# Antibody substitutions against a DUF1292 protein

The target was a DUF1292 domain-containing protein from Enterococcaceae, possibly a single domain of it. The site spanned its N-terminal segment, neighbouring strands, a short helix and an acidic loop.

Target sequence: MEETIFFNRGNALTSTVDQEELMKKVQIEKDKRGLDNKLVVVQDNSGEYLLFDFSDADSENDQATEFQVKQVIKNEESSE

Starting antibody Fv: VH: EVQLQQSGPVLVKPGASVKISCKASGYDFLLYMMHWVRQSNGKSLEWIGRIGPGSGQTSYKHNFKDKASLTVDKSSSTAYMELHSLTSEDSAVYYCARELFNYWGQGTTLTVSS VL: QAVVTQESALTTSPGETVTLTCRSSTGAVTTSNHANWVQEKPDHLFTGLIAGTSSRVPGVPARFSGSLIGDKAALTITGAQTEDEAIYFCALSINNQQVFGGGTKLTVL

Structure prediction before any mutation:
Amino acid sequence: MEETIFFNRGNALTSTVDQEELMKKVQIEKDKRGLDNKLVVVQDNSGEYLLFDFSDADSENDQATEFQVKQVIKNEESSE
Amino acid sequence: EVQLQQSGPVLVKPGASVKISCKASGYDFLLYMMHWVRQSNGKSLEWIGRIGPGSGQTSYKHNFKDKASLTVDKSSSTAYMELHSLTSEDSAVYYCARELFNYWGQGTTLTVSS
Amino acid sequence: QAVVTQESALTTSPGETVTLTCRSSTGAVTTSNHANWVQEKPDHLFTGLIAGTSSRVPGVPARFSGSLIGDKAALTITGAQTEDEAIYFCALSINNQQVFGGGTKLTVL
Repeated sequence: MEETIFFNRGNALTSTVDQEELMKKVQIEKDKRGLDNKLVVVQDNSGEYLLFDFSDADSENDQATEFQVKQVIKNEESSE
Repeated sequence: EVQLQQSGPVLVKPGASVKISCKASGYDFLLYMMHWVRQSNGKSLEWIGRIGPGSGQTSYKHNFKDKASLTVDKSSSTAYMELHSLTSEDSAVYYCARELFNYWGQGTTLTVSS
Repeated sequence: QAVVTQESALTTSPGETVTLTCRSSTGAVTTSNHANWVQEKPDHLFTGLIAGTSSRVPGVPARFSGSLIGDKAALTITGAQTEDEAIYFCALSINNQQVFGGGTKLTVL
């Protein structure tokens, strides 16, 4: 079982049902944000992928709904 | 494996301050809020507050706003709670718990005794 | 001041289905209250069971399920086992704060 996390869906940076399309958009967002960017790919119960900033996680927010964590994206992976 | 490791038991006199640590491992520390909870008399749980580790933003239960101060050290993945102006009524077991209360520290027993 | 209310104690037998409930003084419990269920066993061993109404925490046995029943959050144990004897707390998000219930002592005889 993947871990559950709560986000307000309205804060999503992007969403799509196509995982390959999502990852392209992830790279675009990393390029925009630079070094201090912490992003997470999640999936809802319908199979849609969404991209969030870590800072948007908040289980105490009444507008937040649950997602499954798929992949954590960190800026430090790029040096090769 | 998610682990939350708390600092050891503390015995202090009334009026003292104490700082309790909670070292997180096994997950992305910045992704999940950290809650602090106390248990008095072996049954009741009181939510003290929470901190977002990325932003440092805090929220406290009203009666704990002047009692507790929450901080984090991102580089060591450690959350801290400082308790001020302790009285015997603050004697309890104190816990850190990750967002959704799915993972808990082992507890830190605080005894305030004159 | 929001109050979250749970049964003080329940008794069941191995193999029985038992349901614990969690009520809010502020109104009906909905998914916006993000009900979390936590088990306490001896020596202050706290384990999360259910996150955000119905999502089982990884590693929690399938006999534990969470739901909303009427105006309350509910934890159902389908086929209780003797090791399920414990205290069960619910926590609700109310006005952007967490409120714990008083806990239910479950006895399995």

Numbering runs sequentially along each chain, without an antibody scheme. All structures and binding outcomes were computed, and none was measured. Each candidate was compared with the template, the best design up to that point.

## 1. Heavy-chain L31Y and light-chain N96L

In a word, the prediction for L31Y with N96L was "worse". Heavy-chain Leu31 had nestled against target Ile5, Val40 and Phe54, while light-chain Asn96 grazed the acidic loop. The candidate could not be placed reliably. Tyrosine may have been too bulky for that hydrophobic patch, though neither substitution was tested alone.

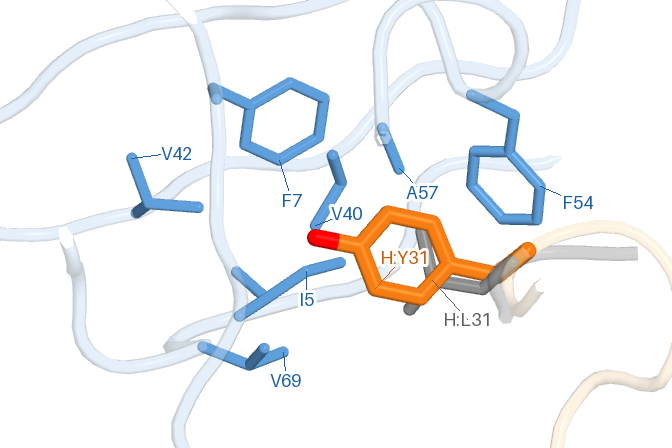
Heavy-chain L31Y overlaid on the template's pose near target Ile5, Val40 and Phe54, with the old side chain gray, the new one orange and target residues blue. These views use one predicted model apiece and draw its polar contacts as dashes; a bond that most other predictions lack is treated as absent in the text.

## 2. Heavy-chain Y32R and light-chain P58T

Once Y32R and P58T were introduced, predicted binding weakened. Heavy-chain Tyr32 had hydrogen-bonded to target Glu3 and leaned on Ile5, and light-chain Pro58 had rested against target Met1. No dependable pose emerged. Arginine could complement Glu3's charge but may have been a poor substitute for the ring beside Ile5.

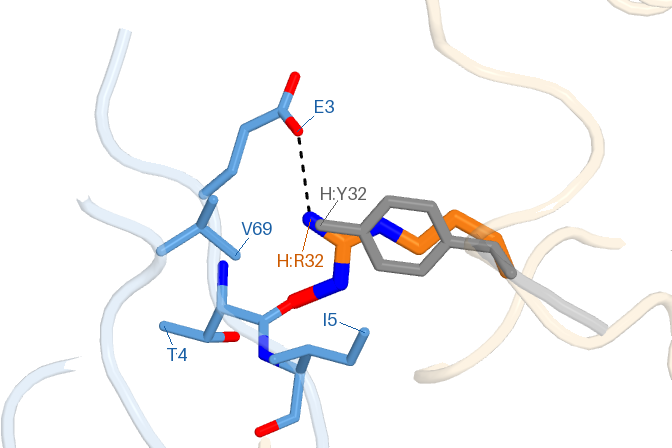
Heavy-chain Y32R near target Glu3 and Ile5.

## 3. Heavy-chain D28E and L100P, light-chain S93L

Together, D28E, L100P and S93L weakened modelled binding. Heavy-chain Asp28 had formed a salt bridge with target Lys74, heavy-chain Leu100 had contacted target Thr4 and Phe6, and light-chain Ser93 had hydrogen-bonded to the target's Glu60 backbone. With the new pose uncertain, the contacts could not explain the decline.

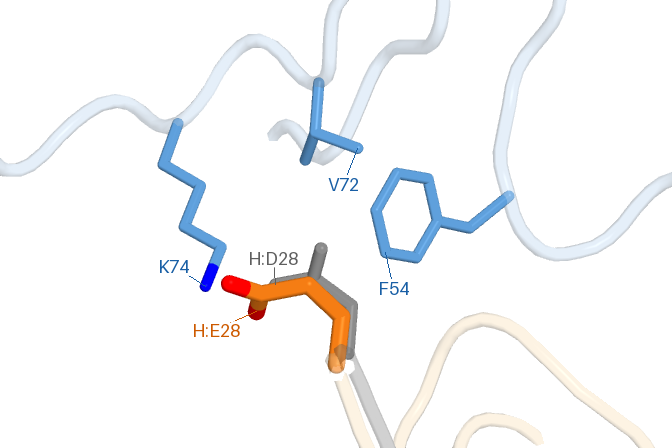
Heavy-chain D28E overlaid on the template's pose near target Phe54, Val72 and Lys74.

## 4. Heavy-chain Y32V and M33K

With Y32V and M33K, the prediction was a poorer binder than the template. Valine could not reproduce heavy-chain Tyr32's hydrogen bond to target Glu3. Lysine put a positive charge where heavy-chain Met33 had touched target Asp58, but this apparent match yielded no convincing complex.

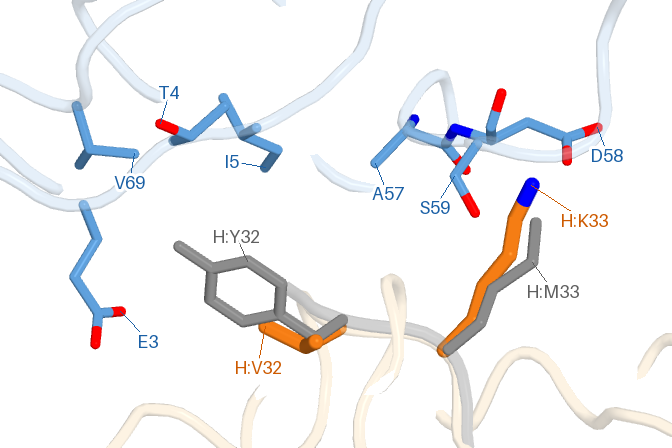
Heavy-chain M33K and Y32V overlaid on the template's pose near target Glu3, Ile5 and Asp58.

## 5. Heavy-chain L31N and E99A, light-chain S93R

The computed verdict on L31N, E99A and S93R was roughly neutral. The antibody took a different pose: heavy-chain Asn31 left the hydrophobic patch and brushed target Lys32 and Arg33, heavy-chain Ala99 met target Lys32 instead of Ser59, and light-chain Arg93 paired with target Glu76. The tie therefore said little about the original site, and the starting design remained the template.

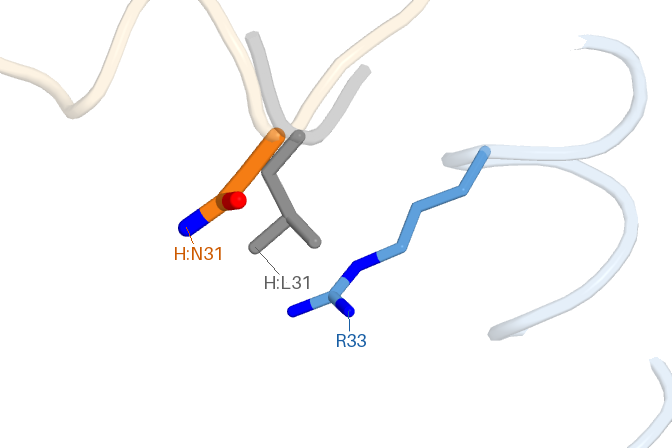
Heavy-chain L31N near target Arg33, with the old binder overlaid on the new pose.

## 6. Heavy-chain R50H and light-chain S55L

Adding R50H and S55L made the antibody a weaker predicted binder, with no well-defined pose. Heavy-chain Arg50 had formed a salt bridge with target Glu60, and light-chain Ser55 a hydrogen bond with target Glu66. Histidine is shorter and mostly uncharged, and leucine has no hydroxyl, so both acids probably lost a partner.

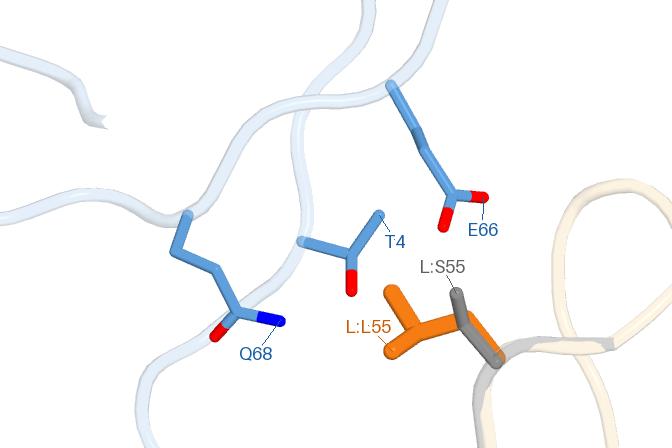
Light-chain S55L overlaid on the template's pose near target Thr4, Glu66 and Gln68.

## 7. Heavy-chain L30M and light-chain H34I

L30M with H34I lowered predicted binding and left the placement unresolved. Heavy-chain Leu30 had lain against target Lys38 and Phe54. Light-chain His34 had contacted target Phe6 and hydrogen-bonded to the backbone of Ser59 and Ala64. Methionine preserved hydrophobic character, whereas isoleucine could not make those bonds, making H34I the likelier cause.

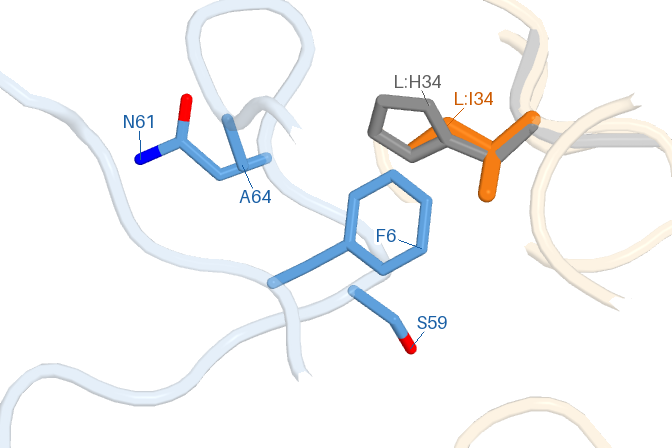
Light-chain H34I overlaid on the template's pose near target Phe6, Ser59 and Ala64.

## 8. Heavy-chain D28E and L100A

With D28E and L100A, the prediction was a far better binder than the template. The longer heavy-chain Glu28 retained target Phe54, Val72 and the Lys74 salt bridge, and also lay against that lysine. Heavy-chain Ala100 gave up target Thr4, kept Phe6 and made a backbone hydrogen bond to Glu60.

Heavy-chain His35 and Arg50 also gained hydrogen bonds to target Glu60, although heavy-chain Leu30 lost its contacts. A smaller residue at position 100 may have let the acidic loop settle closer, but the credit could not be divided. This candidate became the template.

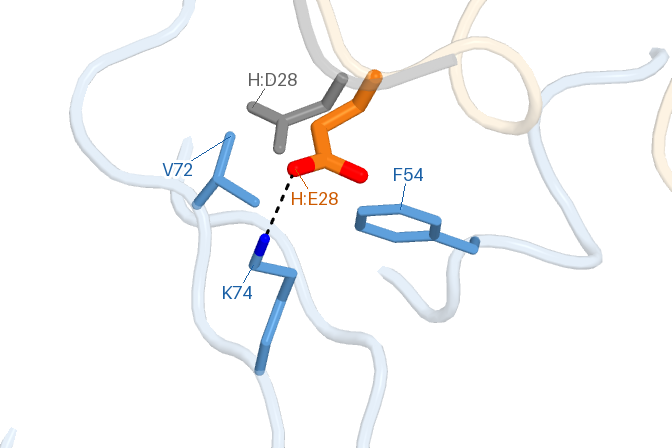
Heavy-chain D28E near target Phe54, Val72 and Lys74.

## 9. Heavy-chain E99L and A100N

E99L with A100N was, in short, predicted to be far worse. Heavy-chain Glu99 had hydrogen-bonded to the target's Phe6 backbone while sitting close to the like-charged Glu60, and heavy-chain Ala100 had touched Phe6. Removing the repulsion did not secure a credible pose. Branched leucine and the larger asparagine may have crowded this region.

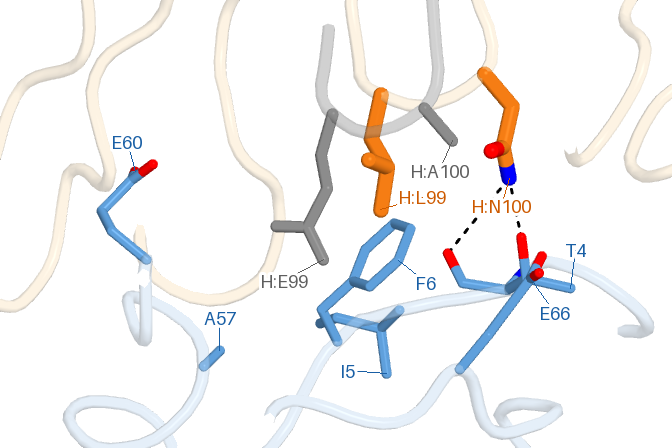
Heavy-chain E99L and A100N near target Phe6 and Glu60.

## 10. Heavy-chain M33P and A100P, light-chain S93L

Once M33P, A100P and S93L were in place, predicted binding tightened. Heavy-chain Pro33 contacted target Ala57 instead of Asp58 and Glu60. Heavy-chain Pro100 kept target Phe6 but lost the backbone bond to Glu60. Light-chain Leu93 traded a hydrogen bond to target Asp62 for packing against Glu60 and Asn61, and heavy-chain Leu30 regained its contacts.

This sequence differed from candidate 3 only by M33P, so Pro33 made the difference in that background, perhaps by stiffening CDR-H1. All three substitutions entered the template.

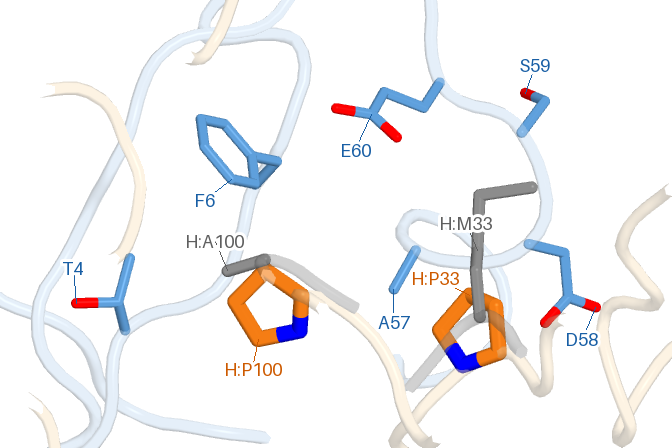
Heavy-chain M33P and A100P near target Phe6, Ala57, Asp58 and Glu60.

## 11. Heavy-chain G52D and light-chain N96Q

G52D with N96Q sharply weakened modelled binding, and no trustworthy pose remained. Heavy-chain Gly52 had sat at the edge of target Asp58, so aspartate plausibly added crowding and repulsion. Light-chain Asn96 had contacted target Asn61 and bonded to the Asp62 backbone, a fit that the longer glutamine may have disturbed.

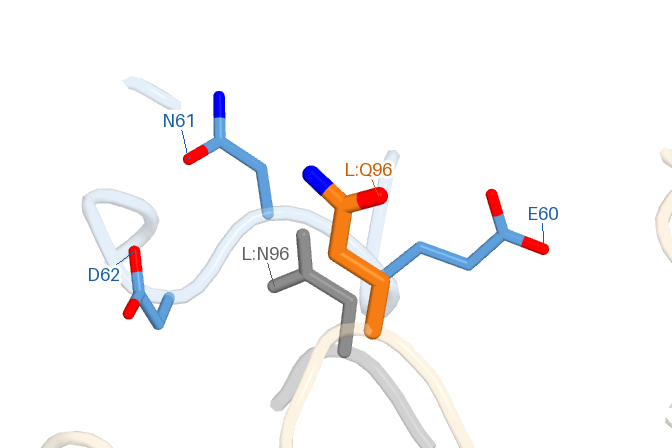
Light-chain N96Q near target Glu60, Asn61 and Asp62.

## 12. Heavy-chain Y32N and S55R, light-chain S32A

With Y32N, S55R and S32A, the prediction was a much poorer binder than the template. Heavy-chain Tyr32's ring was removed, as was heavy-chain Ser55, which had gripped target Asp58 through both backbone and side chain. Light-chain Ser32 had only skimmed target Asp62. The complex was too uncertain to show new contacts, but arginine may have been too long to replace serine's close bond.

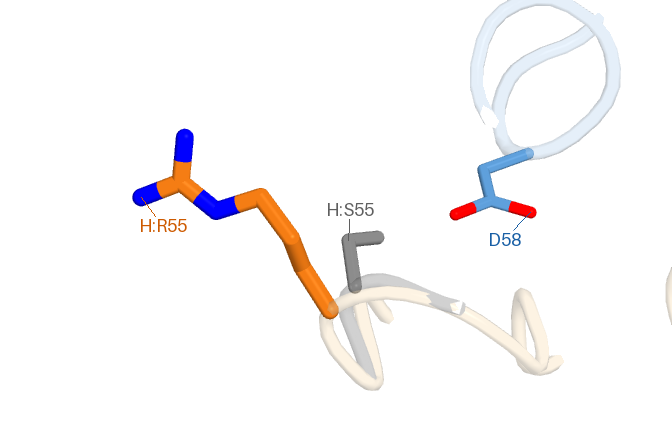
Heavy-chain S55R overlaid on the template's pose near target Asp58.

## 13. Heavy-chain Y32L and Q57E

The computed result for Y32L with Q57E came down to "much worse". Heavy-chain Leu32 still touched target Ile5 but lost the hydrogen bond to Glu3. Heavy-chain Gln57 had made little contact, whereas Glu57 placed a negative charge beside target Asp58. Heavy-chain Arg50 also lost its bonds to the target's Ala57 and Asp58 backbone. Both substitutions plausibly contributed.

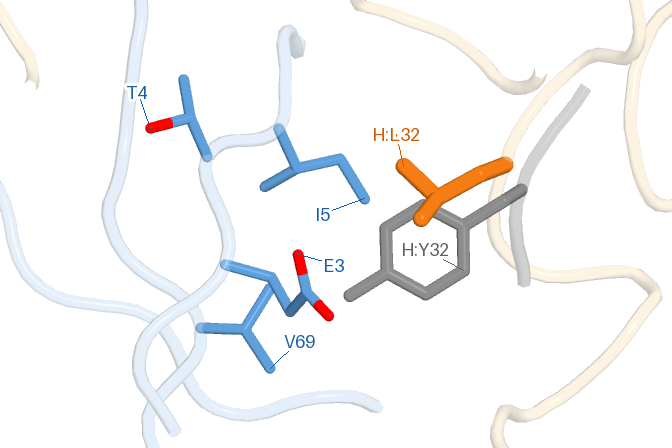
Heavy-chain Y32L near target Glu3 and Ile5.

## 14. Light-chain S54N and L93A

After S54N and L93A, the antibody became a far weaker predicted binder. Light-chain position 54 stayed marginal to target Glu66, while light-chain Ala93 kept target Glu60 but no longer reached Asn61. Heavy-chain contacts shifted too: Arg50 gained a salt bridge to target Asp58, and Ser55 lost its backbone bond to it. Leucine may have helped seat the loop, though these changes did not fully explain so large a drop.

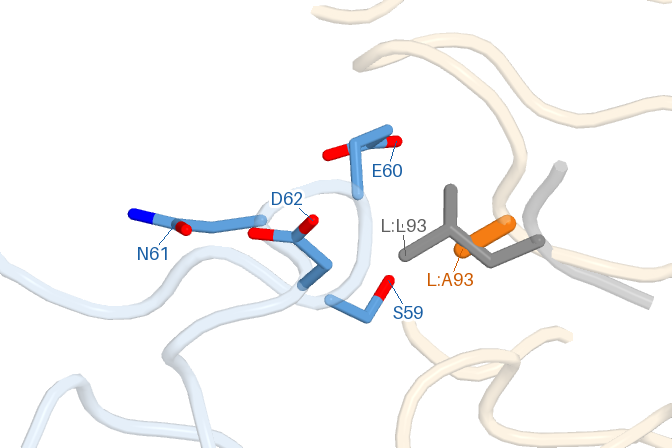
Light-chain L93A near target Glu60 and Asn61.

## 15. Heavy-chain L30E and light-chain H34I

L30E with H34I reduced computed binding. Heavy-chain Glu30 gained a salt bridge to target Lys38 but lost Phe54. Light-chain Ile34 retained only target Phe6, giving up histidine's hydrogen bonds to Glu60 and the Ala64 backbone, and heavy-chain Tyr103 lost its bond to target Glu3. The new ion pair apparently did not cover these losses.

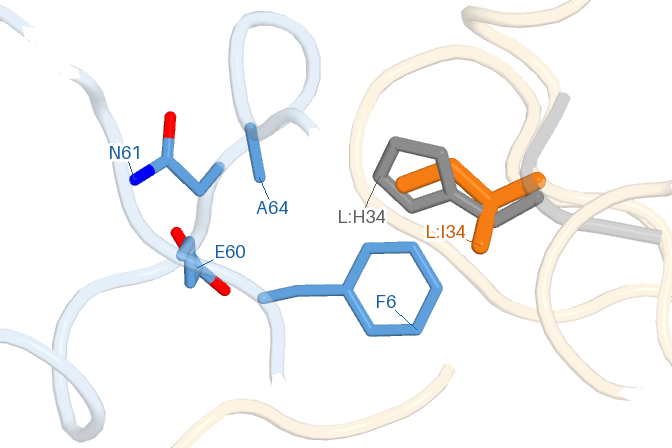
Light-chain H34I near target Phe6, Glu60 and Ala64.

## 16. Heavy-chain L30W and P33D

With L30W and P33D, the prediction was a far poorer binder, whose position could not be established. Tryptophan may have overfilled heavy-chain Leu30's space by target Lys38 and Phe54. Aspartate removed heavy-chain Pro33's ring from beside target Ala57 and probably brought a negative charge near Asp58.

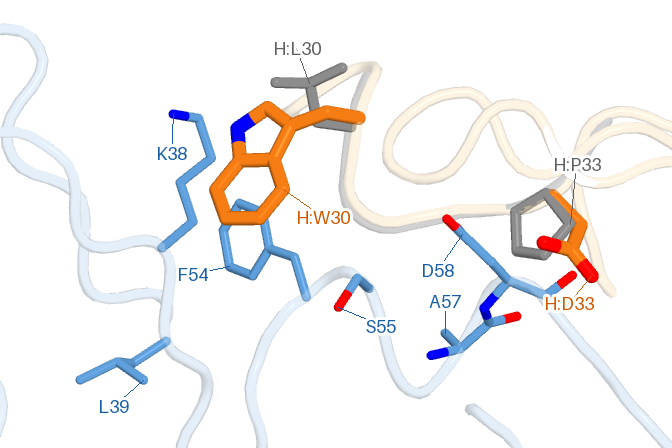
Heavy-chain L30W and P33D overlaid on the template's pose near target Lys38, Phe54, Ala57 and Asp58.

## 17. Heavy-chain G54A and E99S

In a word, G54A with E99S was predicted to be better. Heavy-chain Gly54 had scarcely reached target Asp58, whereas alanine's methyl group added contact with target Phe54 and Ser55. Heavy-chain Ser99 lightly touched target Glu60 without glutamate's like charge. Either gain could have outweighed heavy-chain Arg50's lost bonds to the target backbone. Both substitutions were kept.

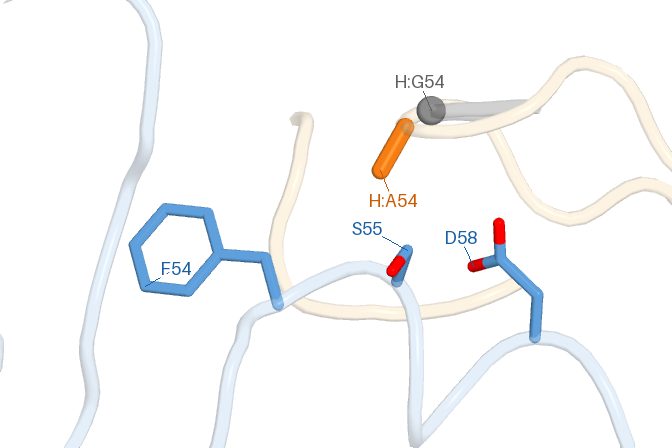
Heavy-chain G54A near target Phe54, Ser55 and Asp58.

## The final design and what the target favors

Candidate 17 was the best overall, with a confidently modelled interface and far better predicted binding than the start. It carried heavy-chain D28E, M33P, G54A, E99S and L100P, and light-chain S93L.

Final sequence: VH: EVQLQQSGPVLVKPGASVKISCKASGYEFLLYPMHWVRQSNGKSLEWIGRIGPASGQTSYKHNFKDKASLTVDKSSSTAYMELHSLTSEDSAVYYCARSPFNYWGQGTTLTVSS VL: QAVVTQESALTTSPGETVTLTCRSSTGAVTTSNHANWVQEKPDHLFTGLIAGTSSRVPGVPARFSGSLIGDKAALTITGAQTEDEAIYFCALLINNQQVFGGGTKLTVL

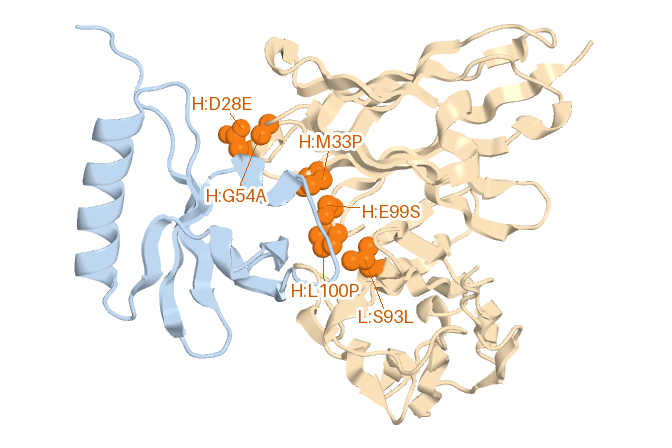
The final complex, with the target pale blue, the binder pale orange and side chains that differ from the start as orange spheres.

The predictions favored moderate-sized hydrophobic side chains on the target's Ile5, Val40 and Phe54 patch, supplied by heavy-chain Leu30 and Leu31 and flanked by Glu28 and Ala54. Compact residues suited the center, with heavy-chain Pro33 at target Ala57, Pro100 at Phe6 and uncharged Ser99 beside Glu60. Light-chain Leu93 and Asn96 covered the loop at target Asn61.

The target's acids were best met by well-placed hydrogen-bond donors. Heavy-chain Tyr32, Arg98 and Tyr103 served Glu3, and heavy-chain Ser55 served Asp58. Light-chain His34 served Glu60, and light-chain Ser55 served Glu66.

The predictions argued against replacing heavy-chain Tyr32 or light-chain His34, putting large aromatics at heavy-chain positions 30 and 31, or adding acids near target Asp58 and Glu60. No candidate with an added lysine or arginine improved, despite the acidic surface. Because substitutions were made in groups, these preferences remained inferences that could depend on the surrounding sequence.